Fitting a nanobody to an ABM domain

How can a binder cover oily side chains and exposed backbone while also accommodating the charges around them? That is the problem posed by this site on an ABM domain-containing protein from unclassified Lentisphaerota. All structures and binding effects described here are computed estimates, and none has been measured.

Target sequence: MSDKDMITLVVPIRSRSDKKDAVRKRLVELAGQTVKEEGNICYNVHEEVAAPGDFIIYEKWKNQSALDFHMEQEYLKSFLSDGTELLREEIKGIFCKSLN

Starting nanobody: QVQLVESGGGSVQAGGSLRLSCVASGDVSSLLSGGWFRQAPGKEREGVAALRVRSGKTYYADSVKGRFTVSLDNAKNTVYLQMNSLKPEDTALYYCAAATEYPYNPLSARSWDYWGQGTQVTVSA

Predicted starting complex, target first:
Amino acid sequence: MSDKDMITLVVPIRSRSDKKDAVRKRLVELAGQTVKEEGNICYNVHEEVAAPGDFIIYEKWKNQSALDFHMEQEYLKSFLSDGTELLREEIKGIFCKSLN
Amino acid sequence: QVQLVESGGGSVQAGGSLRLSCVASGDVSSLLSGGWFRQAPGKEREGVAALRVRSGKTYYADSVKGRFTVSLDNAKNTVYLQMNSLKPEDTALYYCAAATEYPYNPLSARSWDYWGQGTQVTVSA
């Protein structure tokens, strides 16, 4: 697997204040499904210590096709379809270059 | 940082075609997505079509699927919207949009960083 094809994403997720427990549960479930994808290298969900209900997902994918496959999965689409009810802002991923 | 300029709008009778163009300039190498949005009088801005630059994947609102095609010419930093079989309900101010982040919901207007001034499309019965 070539490092130059690898994709690193950092994904902030901002729950509505009354939905943080639900979002936490959904993100843990989403991670459990995502790590089974052949193209997933890692999928680590973090909650901000100073801001409960605000999460950061650290993701690595083998290549663009792996990320494209992930974006088509029904379990991700299901989570996204609930986004207006659960989240206070849209989900956007930040492409990152690994420095180590 | 990024400027977007739309062109190609105009008036057309129902069943006609138009092609919109959006030229990006400035720091264009950081753009990850391009797209088209529209706003009819008295309505909220809605997503029409979007394209992911890295993969070429496209997304369409249900109301335009099969009639509209979004495409990218990387050499010209230009995103196009080919609009066929136009209907009066397609009448709107059409905006080009671009993003430097990876929107999970590419047809949501709140996901985009840069916007053009808009180009009017009017479809008469």

Residues are numbered sequentially along each chain, without an antibody numbering scheme. Every change is in the binder, and each candidate is built on and compared with the reference, the best design so far. At the outset, the binder's CDR3 loop makes backbone hydrogen bonds to target Ile91 and Gly93, CDR1 meets the strand residue Phe95, and CDR2 faces the helical stretch from Gln64 to Glu72.

1. Does R54Q/S108T/S111P move predicted binding up, down or not at all? Down, sharply. In the reference, CDR2 Arg54 hydrogen-bonds to target Gln64 and lies against Phe95, while CDR3 Ser108 hydrogen-bonds to target Glu90. Glutamine shortens the reach, threonine adds a branch and proline constrains the loop. The candidate cannot be placed reliably, so the cause stays open.

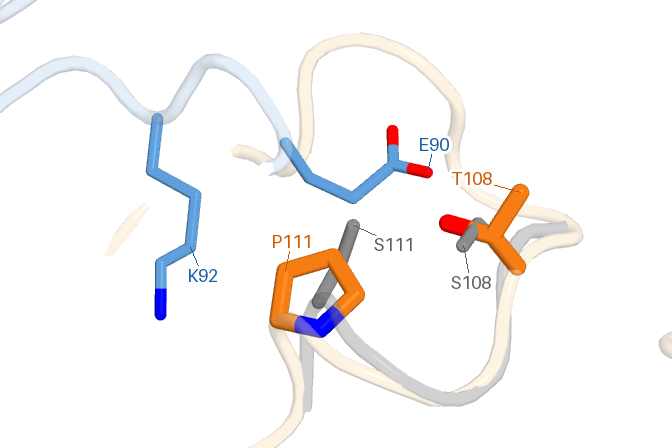
S108T and S111P on the reference pose near target Glu90 and Lys92, with old side chains gray, new ones orange and target residues blue. The close-ups each come from a single predicted structure, whose polar contacts are dashed; the description keeps to bonds found in a majority of the models.

2. Is S55D/E101V/S108A predicted to bind more strongly? No, it appears far weaker, with no dependable binding geometry. In CDR3, valine cannot keep Glu101's salt bridge to target Lys92, and alanine lacks the hydroxyl that Ser108 offers target Glu90. CDR2 also gains an acid where Ser55 touched target Gln64, near an already acidic helix.

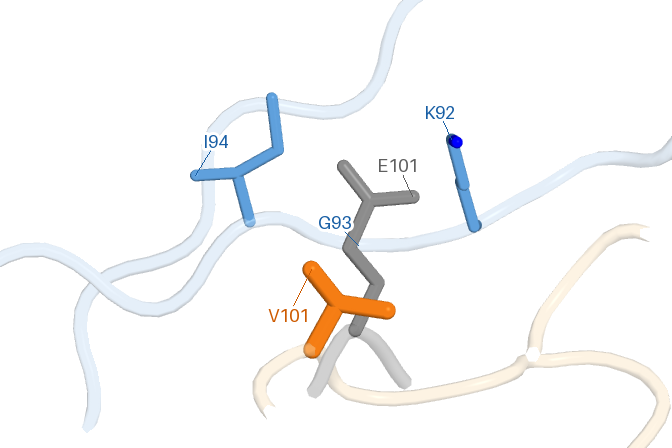
E101V beside target Lys92, Gly93 and Ile94.

3. What does L32S/N105A do to binding strength? It is predicted to decrease. CDR1 still touches target Phe95 through the smaller Ser32, but CDR3 Ala105 cannot make asparagine's hydrogen bond to target Glu90. That loss may contribute, and a new salt bridge from binder Asp113 to target Lys92 apparently does not compensate.

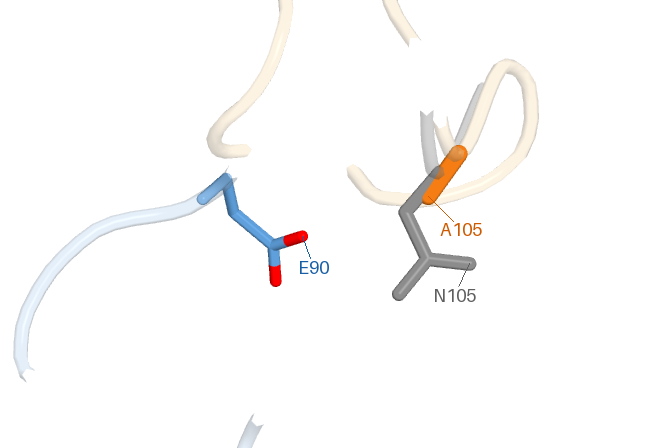
N105A beside target Glu90.

4. Would E101K/Y102L bind any differently from the reference? Yes, more strongly in the prediction, and it becomes the reference. In CDR3, Lys101 still lies along target Lys92 and Ile94 but gives up the salt bridge. Leu102 keeps the backbone bond to target Gly93 and contact with Met71 and Phe95, leaving Leu67. Binder Tyr104 gains contact with target Lys92 and loses its hydrogen bond to Glu59. A better nonpolar fit may outweigh the lost polar bonds, though neither change is tested alone.

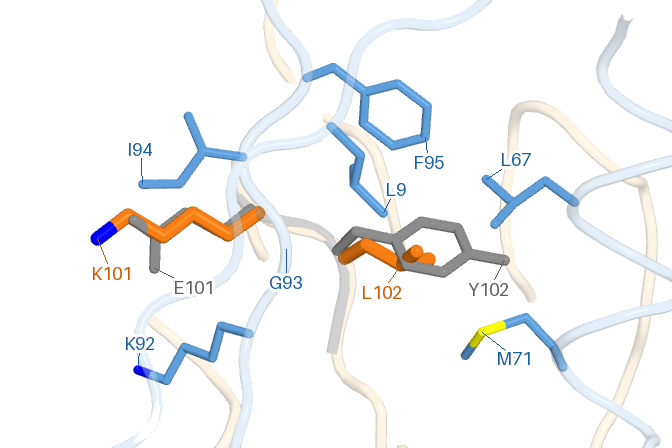
Y102L and E101K among target Leu9, Leu67, Met71, Lys92, Gly93, Ile94 and Phe95.

5. Which is predicted to bind more strongly, R110K/S111G or the reference? The reference. CDR3 Arg110 and Ser111 only graze the target loop around Glu90 and Lys92, yet replacing them shifts the binder to a different pose. Lys110 finds no lasting partner, and Gly111 brushes target Glu38. Such faint original contacts do not explain the move.

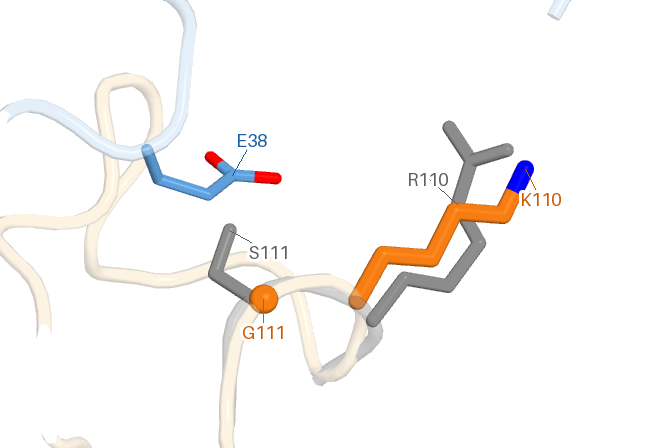
R110K and S111G near target Glu38, with the old binder laid onto the new pose.

6. Is predicted binding up, down or flat with S55G/Y104F/S108D? Far down. Phe104 keeps most of tyrosine's hydrophobic contacts, but Asp108 replaces a hydrogen bond to target Glu90 with a nearby like charge, a plausible penalty. Gly55 loses touch with the target. Binder Arg54 also leaves target Phe95 and Leu102 leaves target Met71, although binder Arg52 gains a salt bridge to target Asp68.

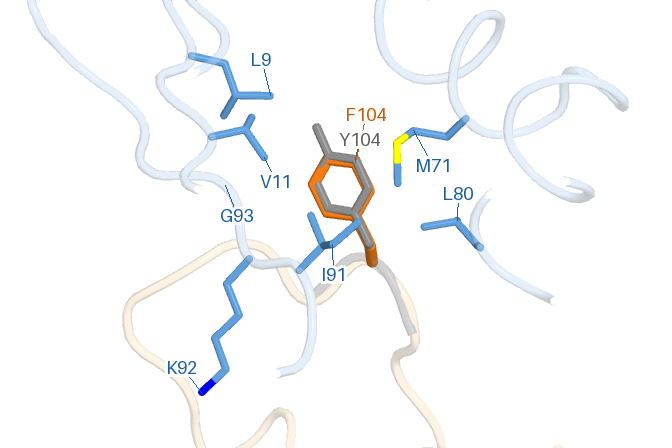
Y104F among target Leu9, Val11, Met71, Leu80, Ile91, Lys92 and Gly93.

7. Does S55D/L102R/R110N strengthen predicted binding? No, it looks much weaker, and its position on the target is uncertain. Arginine brings a charge to where Leu102 sat against target Met71 and Phe95, which could be costly to bury. Ser55 and Arg110 had only marginal contacts, but their replacements may contribute too.

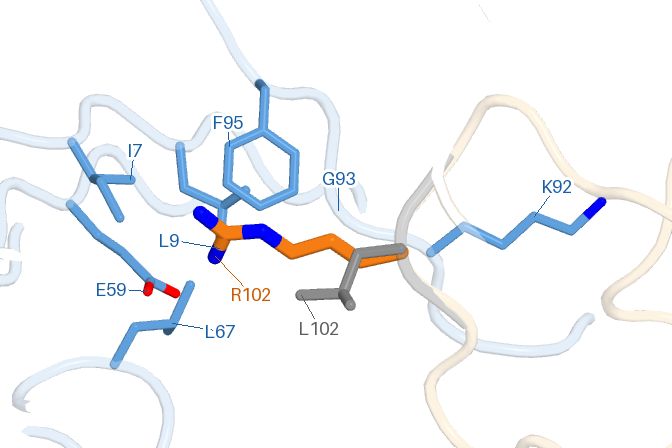
L102R on the reference pose, near target Leu9, Glu59, Leu67, Gly93 and Phe95.

8. How does S55R/Y59L affect binding strength? Predicted strength falls. In CDR2, Ser55 skims target Gln64 and Asp68, and Tyr59 skims target Glu72. Arginine might seem suited to this acidic helix, but the binder adopts another pose in which neither new side chain holds a contact.

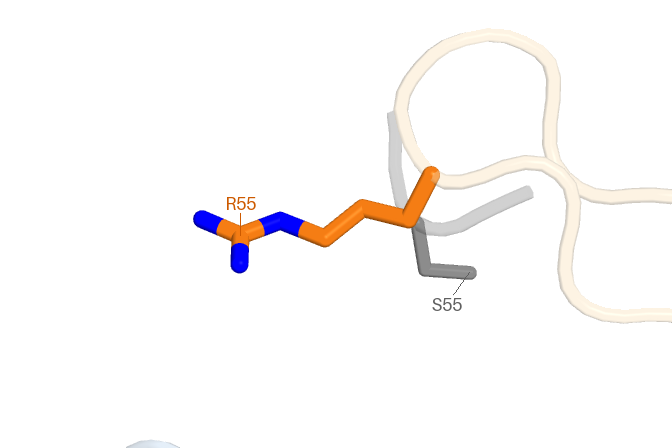
S55R, with the old binder laid onto the new pose and no target residue close enough to draw.

9. Would S55F/K101N/R110S differ from the reference in binding? Yes, it is modelled as far weaker, without a trustworthy pose. Asparagine is shorter than Lys101 and may cover target Lys92 and Ile94 less well. Phe55 adds a bulky ring by the polar helix, and Ser110 removes a positive charge near target Glu90.

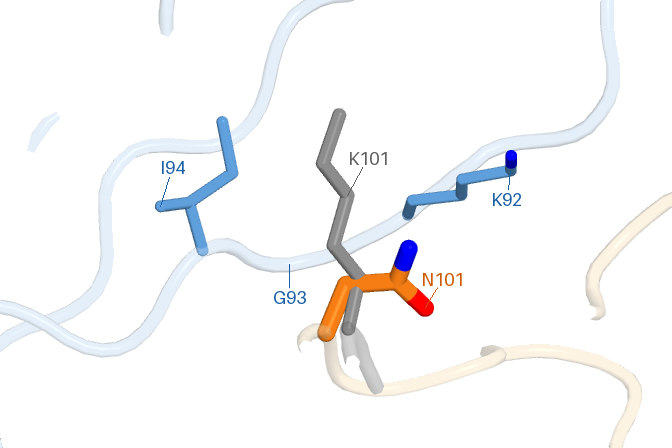
K101N beside target Lys92, Gly93 and Ile94.

10. Between Y104F/N105R/W112Y and the reference, which is predicted to bind more strongly? The candidate is modelled as stronger and takes over as the reference. In CDR3, Phe104 keeps tyrosine's contacts with target Val11, Met71, Leu76, Leu80, Ile91 and Lys92, and its backbone bond to Ile91. Where Asn105 only grazed target Glu90, arginine forms a salt bridge and also lies against target Leu80. Position 112 has no steady contact before or after. Arg105 is the likeliest source of the gain, though it is not isolated.

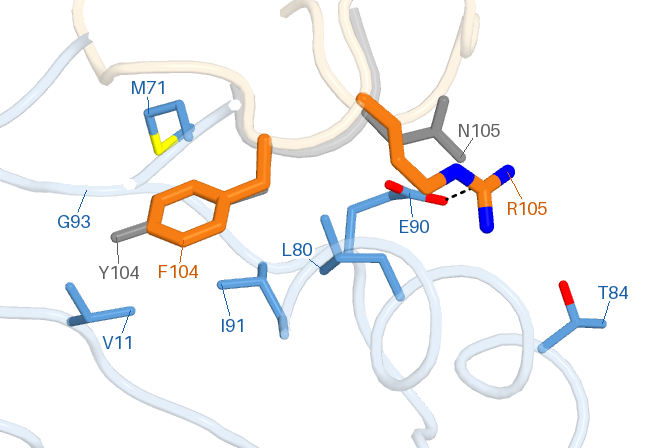
Y104F and N105R among target Val11, Met71, Leu80, Thr84, Glu90 and Ile91.

11. Does R54F/L102Y/S108G send predicted binding up, down or nowhere? Down. Phe54 loses arginine's hydrogen bond to target Gln64 and its contact with Phe95, while Gly108 loses the bond to target Glu90. Tyr102 keeps the backbone pairing and trades target Leu9 for Leu67 and Met71. Around target Lys92, binder Ser111 gains contact while Phe104 and Arg110 lose theirs. The missing hydrogen bonds offer one explanation.

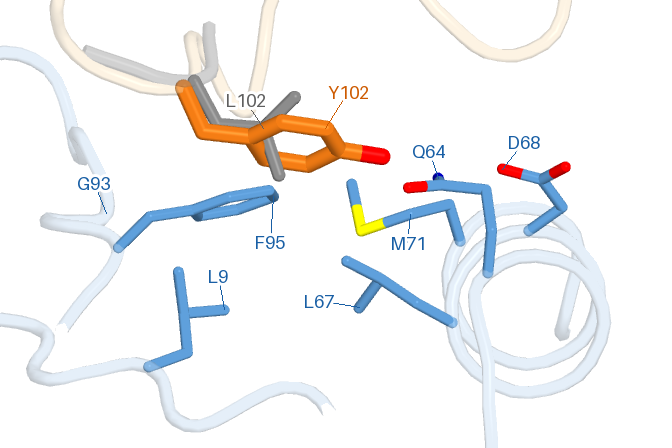
L102Y among target Leu9, Leu67, Met71, Gly93 and Phe95.

12. Is K101R/F104W/S111Y expected to bind more tightly? No, far more weakly, and no reliable complex emerges. All of these CDR3 changes add bulk. Tryptophan may be too large for the pocket Phe104 fills among target Val11, Met71, Leu80 and Ile91, but Arg101 or Tyr111 could also crowd target Lys92.

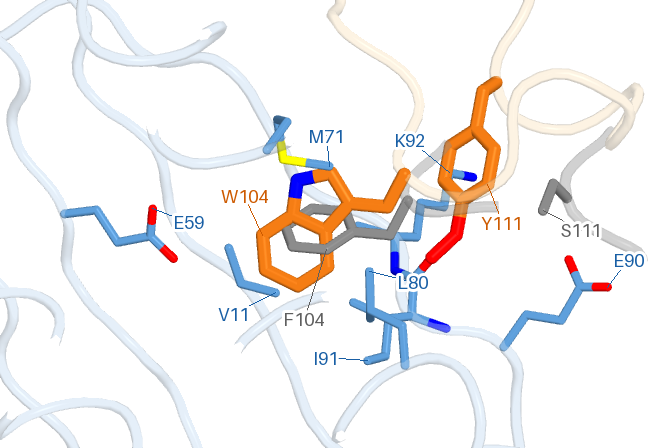
F104W and S111Y near target Val11, Met71, Leu80, Glu90, Ile91 and Lys92.

13. What is the impact of K57R/S111Q? Predicted binding drops steeply, and the binder's placement becomes doubtful. CDR2 Lys57 had a salt bridge to target Glu72, which arginine could in principle keep, and Ser111 only brushed target Glu90 and Lys92. These contacts do not account for so large a fall.

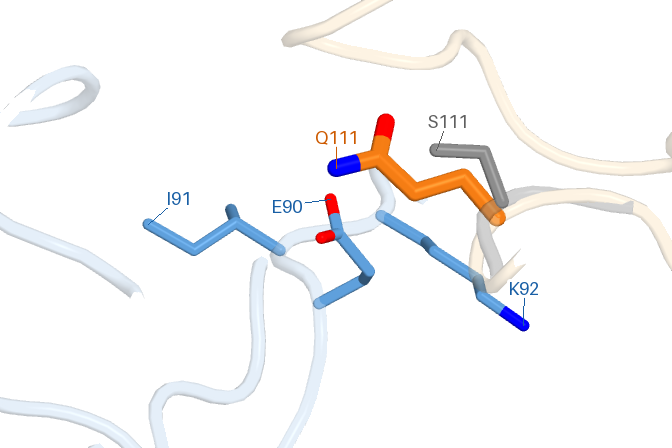
S111Q on the reference pose, near target Glu90, Ile91 and Lys92.

14. Would L32Y/R52I/L102F bind differently from the reference? No, the prediction is essentially the same, and the reference stays. Tyr32 adds a hydrogen bond to the backbone of target Phe95, Phe102 trades target Leu9 for Met71, and CDR2 Ile52 drops a faint contact with that methionine. Binder Arg110 gains a salt bridge to target Glu90, but Phe104 loses target Leu76 and its backbone bond to Ile91. Gains and losses may cancel.

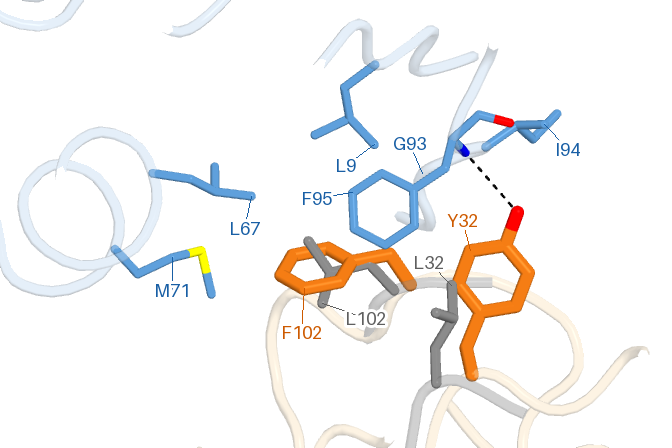
L102F and L32Y near target Leu9, Leu67, Met71, Gly93, Ile94 and Phe95.

15. Which ranks higher for predicted binding, R52N/L102Y/R105N or the reference? The reference, by a wide margin. Asn105 still hydrogen-bonds to target Glu90 but lacks arginine's salt bridge and reach to Leu80. Tyr102 again swaps target Leu9 for Leu67 and Met71, Asn52 makes no steady contact, and Phe104 leaves target Leu76. The result fits the idea that Arg105 and Leu102 both help, without separating them.

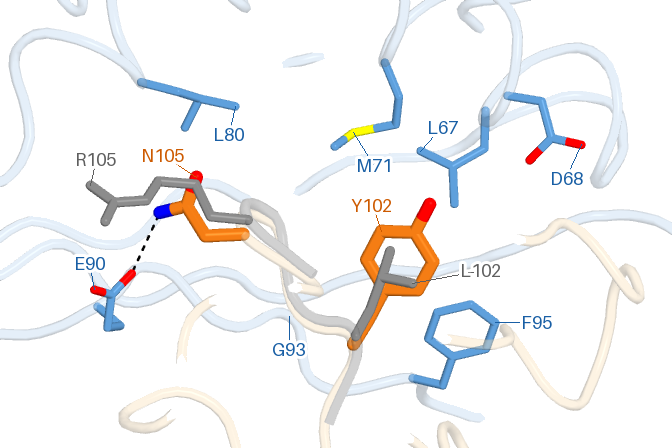
L102Y and R105N near target Leu67, Met71, Leu80, Glu90, Gly93 and Phe95.

16. Up, down or flat: where does L102N/F104I/R105K take predicted binding? Steeply down, with no credible pose. Asparagine puts a polar group where leucine met target Leu9 and Phe95, and isoleucine may underfill the pocket that held Phe104. Lysine keeps the charge at 105 but has less reach for spanning target Leu80 and Glu90.

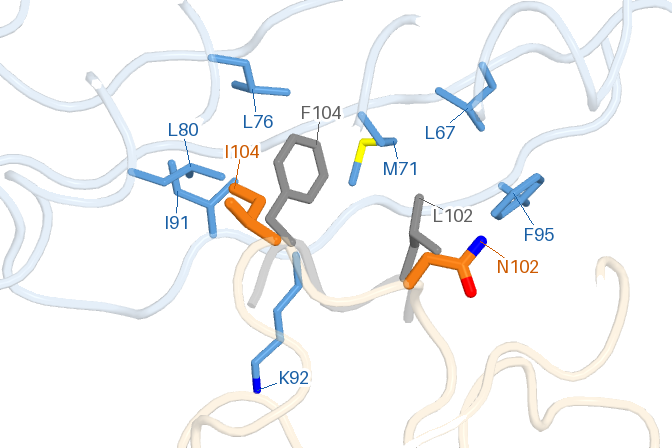
F104I and L102N on the reference pose, near target Leu67, Met71, Leu76, Leu80, Ile91 and Phe95.

17. Is L32W/L102Q/P103V predicted to be a stronger binder? No, it appears weaker. Trp32 still meets target Phe95, and Gln102 keeps leucine's contacts, though with a polar tip. Replacing CDR3 Pro103 may loosen the loop, since neighboring Phe104 loses its backbone bond to target Ile91 and its contact with Leu76. Binder Arg54 also slips off target Phe95.

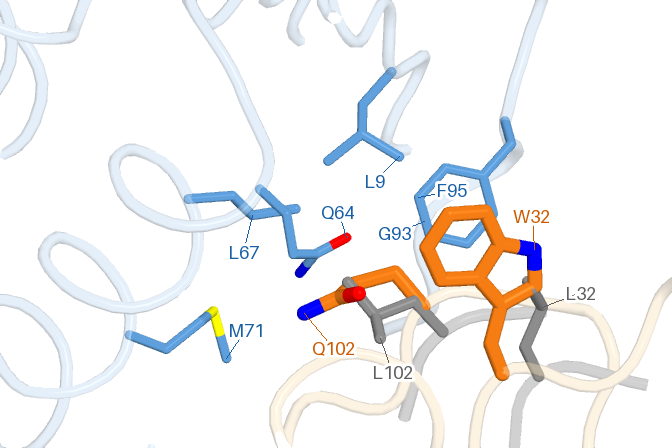
L102Q and L32W near target Leu9, Leu67, Met71, Gly93 and Phe95.

18. What effect does L32E/R110K/S111G have on binding strength? It is predicted to increase, making this the reference. Glu32 still touches target Phe95. Lys110 stays against target Glu90 but loses a backbone hydrogen bond to Lys92, and Gly111 remains marginal. Binder Leu102 and Phe104 lose target Leu9 and Leu76, respectively, so the contacts do not explain the gain. R110K/S111G fared worse in candidate 5, and either Glu32 or the changes adopted in candidate 10 could make the difference.

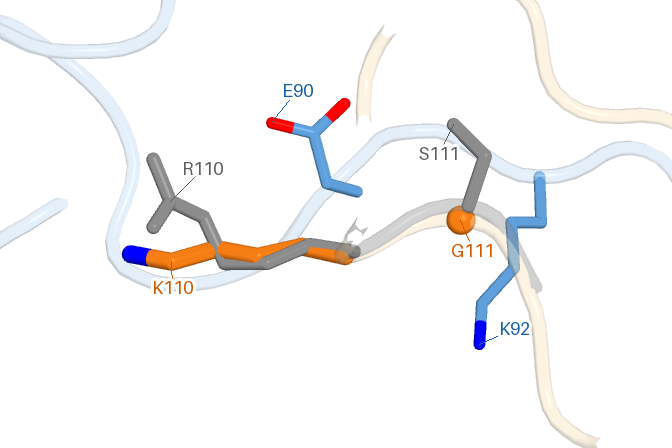
R110K and S111G beside target Glu90 and Lys92.

19. Would F104R/S108D bind any differently from the reference? Yes, far more weakly in the prediction, with no secure placement. Arginine puts a charge where phenylalanine sat among target Leu9, Val11, Met71, Leu80 and Ile91. Aspartate replaces Ser108's hydrogen bond with likely repulsion from target Glu90. Either could disrupt the interface.

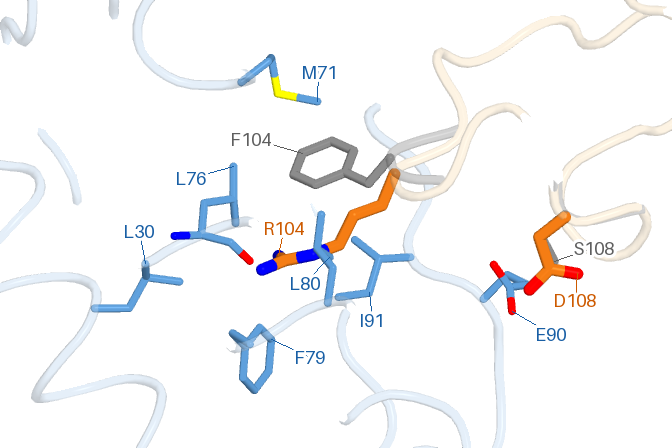
F104R and S108D on the reference pose, near target Met71, Leu76, Phe79, Leu80, Glu90 and Ile91.

The best design is candidate 18, which carries L32E/E101K/Y102L/Y104F/N105R/R110K/S111G/W112Y. It is predicted to bind far more strongly than the starting nanobody, and its interface is modelled with confidence.

Final sequence: QVQLVESGGGSVQAGGSLRLSCVASGDVSSLESGGWFRQAPGKEREGVAALRVRSGKTYYADSVKGRFTVSLDNAKNTVYLQMNSLKPEDTALYYCAAATKLPFRPLSAKGYDYWGQGTQVTVSA

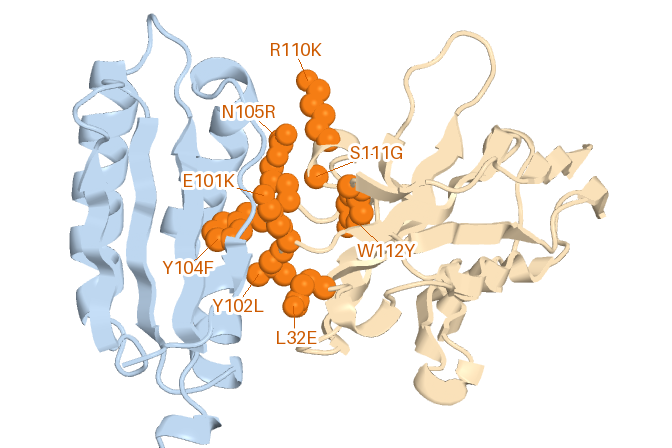
The final complex, with the target pale blue, the binder pale orange and side chains that differ from the start as orange spheres.

What does this target want from a binder? The predictions favor a CDR3 whose backbone pairs with target Gly93 and Ile91 through positions 102 and 104. They favor leucine at 102 against target Phe95, and phenylalanine at 104 in the pocket lined by target Leu9, Val11, Met71, Leu80 and Ile91, with Pro103 kept between them. Around target Glu90, they favor Arg105 for a salt bridge and Ser108 for a hydrogen bond. Binder Lys101 lies along target Lys92 and Ile94, while Asp113 supplies a salt bridge to that lysine. In CDR2, Arg54 and Lys57 are best kept against the target helix. Position 32 reaches target Phe95 with varied side chains.

The predictions disfavor an acid at 108, polar or charged residues at 102, and tryptophan, isoleucine or arginine at 104. Every candidate that replaces Ser55 or Ser108 is also predicted to be weaker. Because all changes come in combinations, these preferences are inferences from the pattern, and none establishes the effect of a single residue.